# Nanobody substitutions against an ArsR family transcriptional regulator

Target, an ArsR family transcriptional regulator from Desulfuromonadales (possibly a single domain): MLSYILASILILFHAGARNVLNGALPTKEARLLKALGHPVRLLIVSRLIEQECCVGTLWNRLGLNQAETSRHLALLRRVGAVETVRQGRNICYRVNSSVTRRLVSALQKSAD

Starting nanobody, numbered sequentially along the chain: QVKLQESGGGLVQPGGSLRLSCASSVPLSSDYVTGWYRQAPGKQRELVAGISVSGSTNYADSVKGRFTISRDDAKNTVFLQMNSLTTEDTAVYYCNAFRFRRLRLHEYWGQGTQVTVSS

Structure prediction before any mutation:
């Protein structure tokens, strides 16, 4: 009984189940959700959806220094949640991801 | 709606002190980040001092050591103690309160109070 189950599990591991799982796993979606799964990054994204803004002029009001803000924005950019936009001398960000906009909208509509 | 009313501004000589007050129509300590901003003629409005929900404070570099923000939760009032004033501190001072609710910014401003530092 148990030996057949163990043998089947071992065959899957030896047949390169690691490679099959890697190809079938929703890693892109998981990375996006992990990047959004932080209170500060959720607020950054929700604010950028309402208004594009330049780094350093908005975020000091949240009590973040420039290094902390840049780190959060880099994480969001890496997963495609935000992109940089040139505005003269300033670095500005916007949300260019429709999936990200829909996720934030769902959170804004949840419960009363 | 949150209503904010500043008071305590006025004319003061360099080296003097003033205490600004911001009375709120609702309790601020549970949900709001509050702070003081100032705007001098021809300049952009800038953060002077902020106090978080937990009571953590932050200050603009230009006022550190001279200004102190505080909150009296029983009176729904935020204060700015301004010491060692210089002519560079002349501005309209605004009280601000904001919070995020369901990822939306809710922000309120007072009408402002004039501070003039002149010899």

All structures and outcomes here are computed predictions, and none has been tested experimentally.

## Round 1: E107W

The CDR3 substitution E107W underperforms the starting nanobody in silico. It replaces an acidic side chain with a bulky aromatic one. Neither sequence is placed on the target with confidence, so contacts cannot explain the difference.

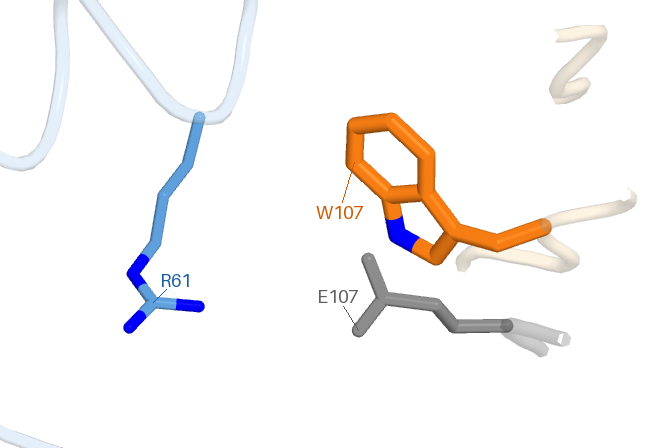
Binder substitution E107W and target R61, with the old side chain in gray, the new one in orange and the target in blue. Here and below, any dashes link polar atoms that lie close in one sampled model; the text follows the consensus of the predictions, so the two can differ.

## Round 2: F100S, R102N, R104Y

Together, F100S, R102N and R104Y in CDR3 are predicted to weaken binding. The loop gives up a phenyl ring and positive charge in exchange for neutral polar groups. Its placement remains uncertain, and the starting nanobody stays as the parent sequence.

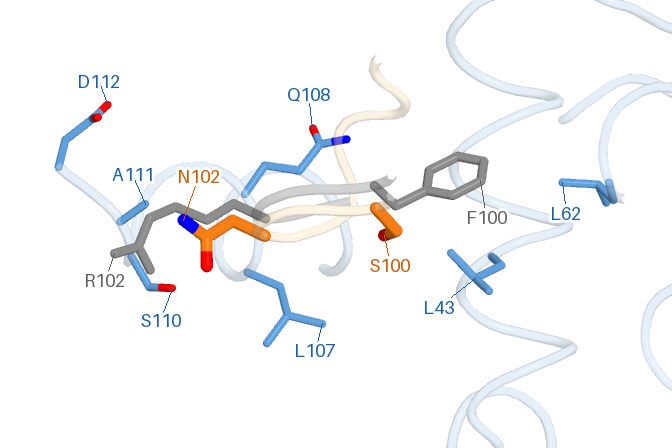
R102N and F100S with target L43, L62, L107, Q108, S110, A111 and D112.

## Round 3: N58R, L103A, E107R

Combining N58R in CDR2 with L103A and E107R in CDR3 is expected to hurt. The binder becomes more positive and loses a hydrophobic side chain, but without a reliable pose, neither change can be tied to the result. The set is dropped.

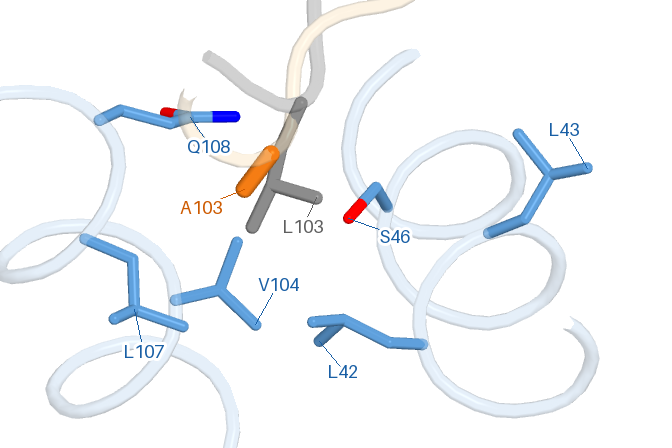
L103A with target L42, L43, S46, V104, L107 and Q108.

## Round 4: R102N

With R102N alone, predicted affinity is lower. This isolates a preference for arginine over asparagine at this CDR3 position, perhaps for its charge or reach, although no dependable binding geometry supports that reading. R102 is retained.

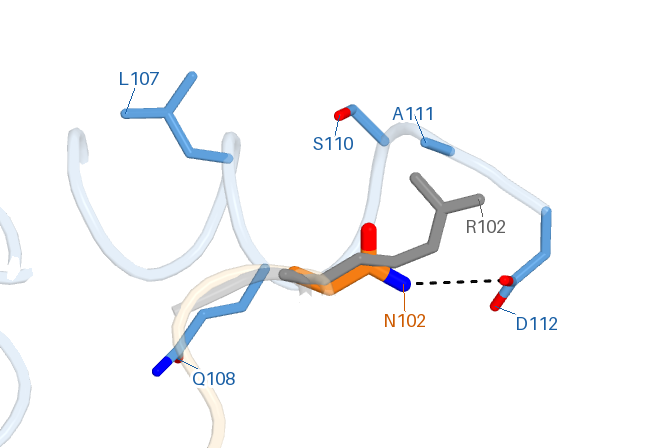
R102N with target L107, Q108, S110, A111 and D112.

## Round 5: F100D, R102Q, L103F

The CDR3 variant carrying F100D, R102Q and L103F underperforms in silico. It makes the loop less positive and moves an aromatic ring from position 100 to 103. The complex is again too uncertain to interpret, and the parent sequence is unchanged.

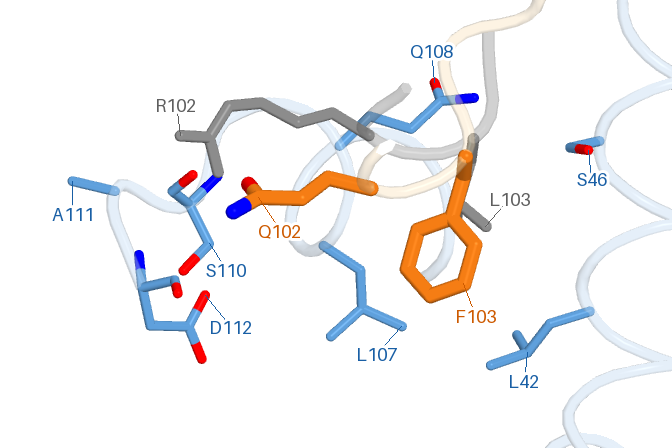
L103F and R102Q with target L42, S46, L107, Q108, S110, A111 and D112.

## Round 6: R101L, L103Y, L105T

With R101L, L103Y and L105T in CDR3, the modelled interface improves, and a credible pose appears. Binder Y103 lies against target L107, Q108 and A111, and its backbone hydrogen-bonds to Q108. Binder T105 touches target R47 and E50, hydrogen-bonding to E50 through both backbone and side chain. Binder L101 has no consistent partner.

A broad ring plausibly suits the partly nonpolar helical surface, and a hydroxyl suits the glutamate, although the individual contributions are not separated. This variant becomes the parent sequence.

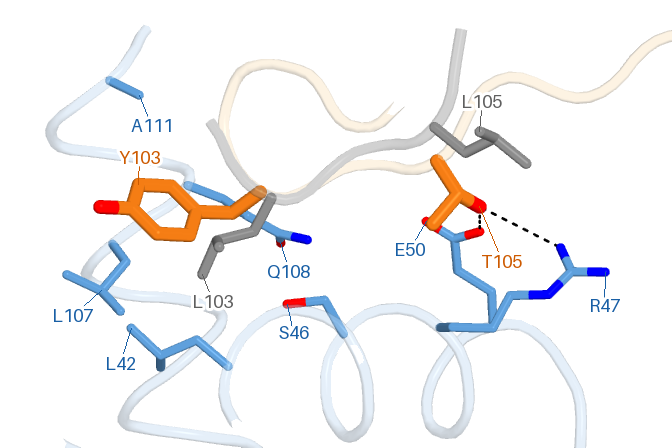
L103Y and L105T with target L42, S46, R47, E50, L107, Q108 and A111.

## Round 7: S29A, F98K, H106F

S29A in CDR1, combined with F98K and H106F in CDR3, is predicted to weaken binding sharply. In the parent sequence, F98 rests on target L43 and R61, while S29 and H106 make no lasting contact. The variant has no reliable pose. Losing the ring's packing may matter in this arrangement, but the cause is unresolved, and the set is discarded.

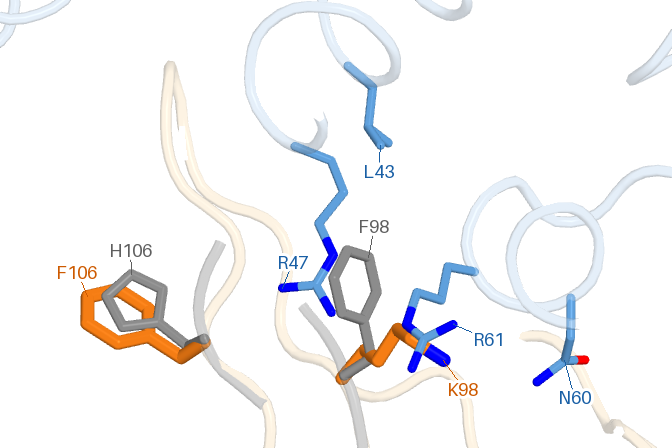
F98K and H106F, laid onto the parent sequence's pose, with target L43, R47, N60 and R61.

## Round 8: D31Y

Predicted affinity is much higher with D31Y in CDR1. Neither the aspartate nor the tyrosine touches the target consistently, but the pose shifts. Binder Y32 now meets target L43 and L62, and binder V33 meets target G63. In exchange, binder L47 leaves target W59, binder F98 leaves target L43, and the salt bridge from binder E107 to target R47 is lost.

The benefit therefore seems indirect, perhaps arising from a CDR1 conformation that brings the neighboring ring onto the target's leucines. D31Y is carried forward.

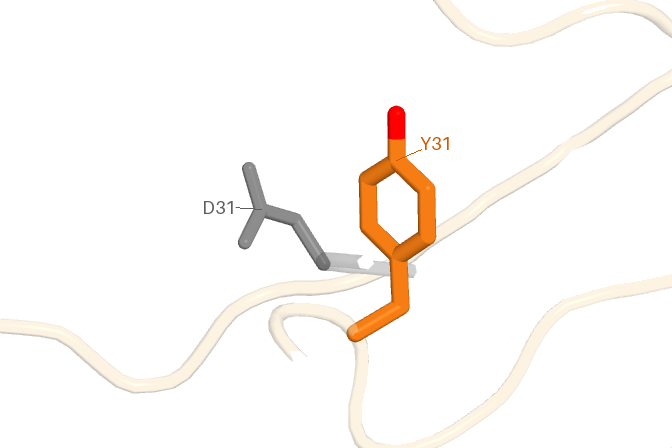
D31Y, with no target residue close enough to be drawn.

## Round 9: Y32E, N58D, F98M

The modelled interface deteriorates markedly under Y32E (CDR1), N58D (CDR2) and F98M (CDR3). Binder E32 loses the tyrosine's contacts with target L43 and L62, as might be expected for a carboxylate facing leucines. Binder N58 grazes target W59, N60 and L64, whereas D58 grazes only N60. At binder position 98, contact moves from target R61 to L62. Lost aromatic packing is a plausible cause, though not an isolated one, and none of the substitutions is kept.

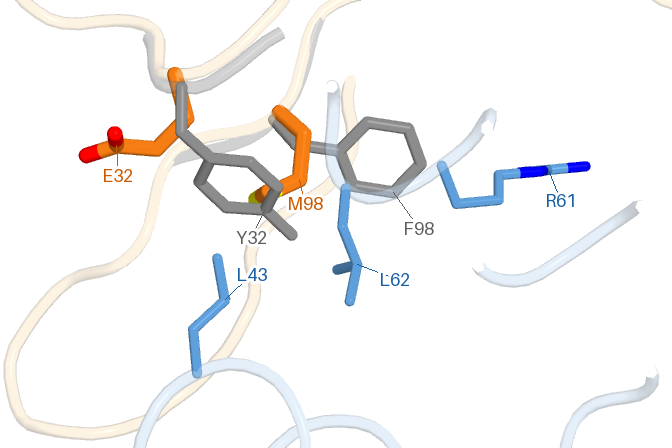
F98M and Y32E with target L43, R61 and L62.

## Round 10: V33S, R102I, R104S

V33S in CDR1, with R102I and R104S in CDR3, is expected to hurt substantially. In the parent sequence, V33 contacts target L62 and G63, R102 contacts target A111, and R104 lies along target Q108 and forms a salt bridge with D112. The variant cannot be placed reliably, possibly because it removes nonpolar packing and a charge pair at once. It is set aside.

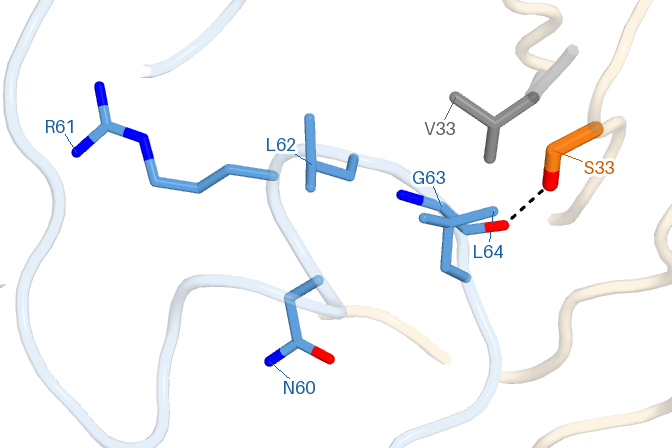
V33S with target N60, R61, L62, G63 and L64.

## Round 11: S29A

S29A alone leaves predicted affinity essentially unchanged. Neither side chain at this CDR1 position engages the target steadily, so the hydroxyl appears dispensable. This hints that S29A did not drive the loss in round 7, although the background differs. The parent sequence keeps S29.

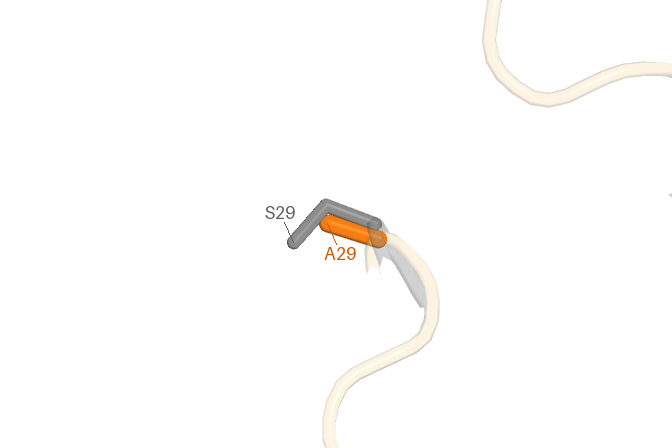
S29A, with no target residue near enough to be drawn.

## Round 12: F98Y, F100D, R102I

Introducing F98Y, F100D and R102I into CDR3 gives a much lower predicted affinity. In the parent sequence, F98 touches target R61, F100 covers target L42, L43 and S46, and R102 touches target A111. No trustworthy pose survives. An aspartate would be a poor match for that leucine-rich patch, though the other substitutions may share the blame. The variant is not adopted.

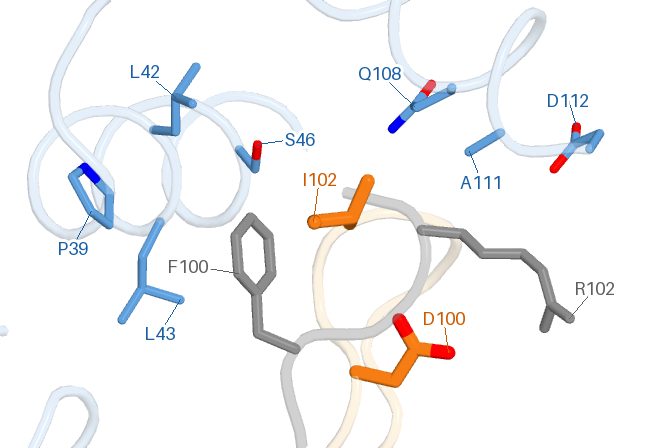
R102I and F100D, laid onto the parent sequence's pose, with target P39, L42, L43, S46, Q108, A111 and D112.

## Round 13: S52G, F100L, Y103M

The combination of S52G in CDR2 with F100L and Y103M in CDR3 underperforms by a wide margin in silico. Binder G52 only brushes target G63, which the serine contacts more fully. Binder L100 retains target L43 but loses L42 and S46. Binder M103 keeps target L107, Q108 and the backbone hydrogen bond, while trading A111 for L42. Hydrophobicity alone may not replace the breadth of the aromatic rings. The parent sequence stands.

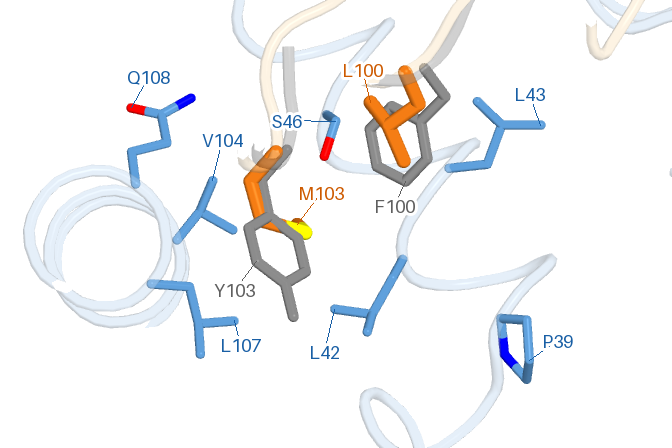
Y103M and F100L with target P39, L42, L43, S46, V104, L107 and Q108.

## Round 14: S52N, F98E, R104S

S52N (CDR2), F98E and R104S (both CDR3) are jointly predicted to weaken binding considerably. New hydrogen bonds do form: binder N52 to the backbone of target G63, binder S104 to target Q108, and the binder Y103 backbone to target S46. However, the salt bridge to target D112 disappears, binder E98 only skims target R47 and R61, and binder T105 loses its packing against target E50. The added bonds apparently fail to offset these losses, and the set is dropped.

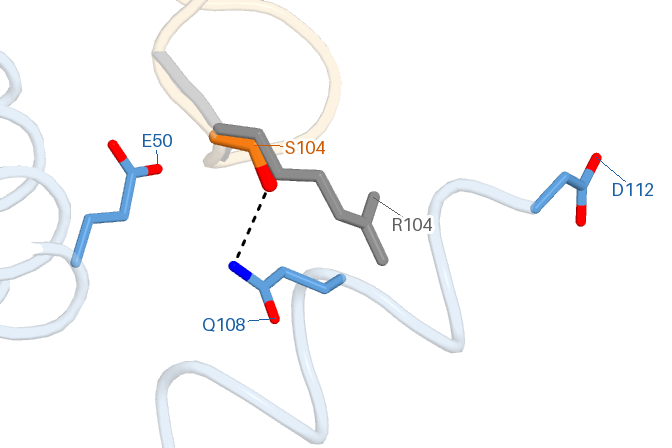
R104S with target E50, Q108 and D112.

## Round 15: V53S, F98K, H106F

The variant with V53S in CDR2 and F98K and H106F in CDR3 outperforms the parent sequence in silico. Positions 53 and 106 have no steady target contact before or after. Binder K98 lies against target L62 in place of R61, presumably using its aliphatic stem.

Nearby, binder Y32 moves from target L62 to L64, and binder V33 and S52 leave target G63. Framework Y37 gains a hydrogen bond to the backbone of target N60, and the binder T57 backbone gains one to target N65. This rearrangement may explain the improvement. F98K and H106F also appear in round 7, without D31Y or V53S, so their effect seems to depend on context. All three substitutions enter the parent sequence.

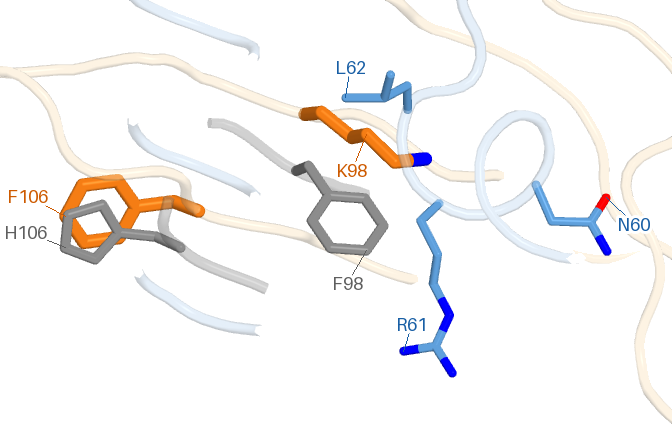
F98K and H106F with target N60, R61 and L62.

## Round 16: L101R, Y103L, T105L

With L101R, Y103L and T105L, which reverse round 6, the modelled interface deteriorates sharply. Binder position 101 still lacks a steady partner. Binder L103 touches target V104 and L107 and keeps its backbone hydrogen bond to Q108, but loses packing against Q108 and A111. Binder L105 contacts target L43 and R47 and no longer hydrogen-bonds to E50.

Further away, binder Y32 and N58 leave target L64, and the bond from binder T57 to target N65 breaks, although Y32 gains one to the backbone of target L62. The result supports the round 6 substitutions as a group, and they are retained.

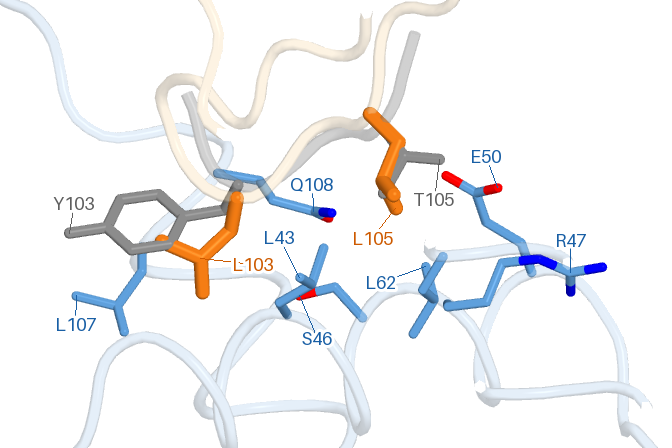
Y103L and T105L with target L43, S46, R47, E50, L62, L107 and Q108.

## Final design and target preferences

The best design is that of round 15, carrying D31Y, V53S, F98K, R101L, L103Y, L105T and H106F. Its interface is confidently modelled, and its predicted affinity is much higher than that of the starting nanobody.

Final sequence: QVKLQESGGGLVQPGGSLRLSCASSVPLSSYYVTGWYRQAPGKQRELVAGISSSGSTNYADSVKGRFTISRDDAKNTVFLQMNSLTTEDTAVYYCNAKRFLRYRTFEYWGQGTQVTVSS

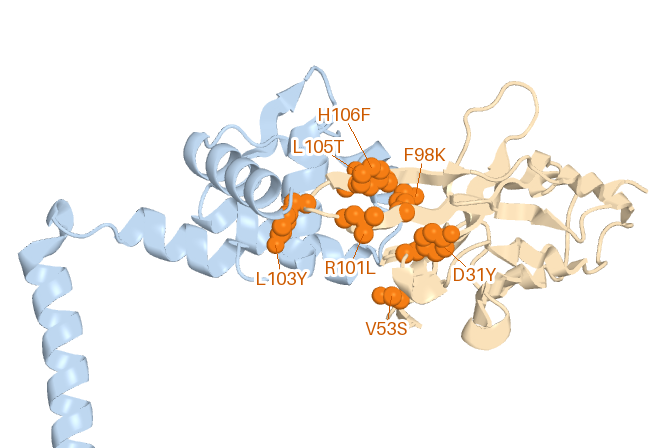
The whole final complex, with the target in pale blue, the binder in pale orange and side chains that differ from the start as orange spheres.

On the target's helices, the predictions favor aromatic side chains: binder F100 over L42, L43 and S46, and binder Y103 over L107, Q108 and A111. They favor a small hydroxyl-bearing residue, binder T105, beside target E50. Arginines suit the target's C-terminal end, where binder R102 meets A111 and binder R104 pairs with D112.

Around target N60 to N65, the preference is for nonpolar packing bordered by hydrogen bonds. Binder Y32 spans target L43 and L64, binder V33 contacts L64, and binder K98 contacts L62. Binder Y37, L47, T57 and N58 hydrogen-bond with target N60, L64 and N65, using backbone atoms on one side or the other. Tyrosine is favored at binder position 31 despite its lack of steady contact.

The predictions argue against acidic residues at binder positions 32 and 100, aliphatic replacements for the rings at 100 and 103, leucine at 105, and removal of the arginines at 102 and 104. Most of these cautions rest on combined substitutions, so each is an inference about the individual position.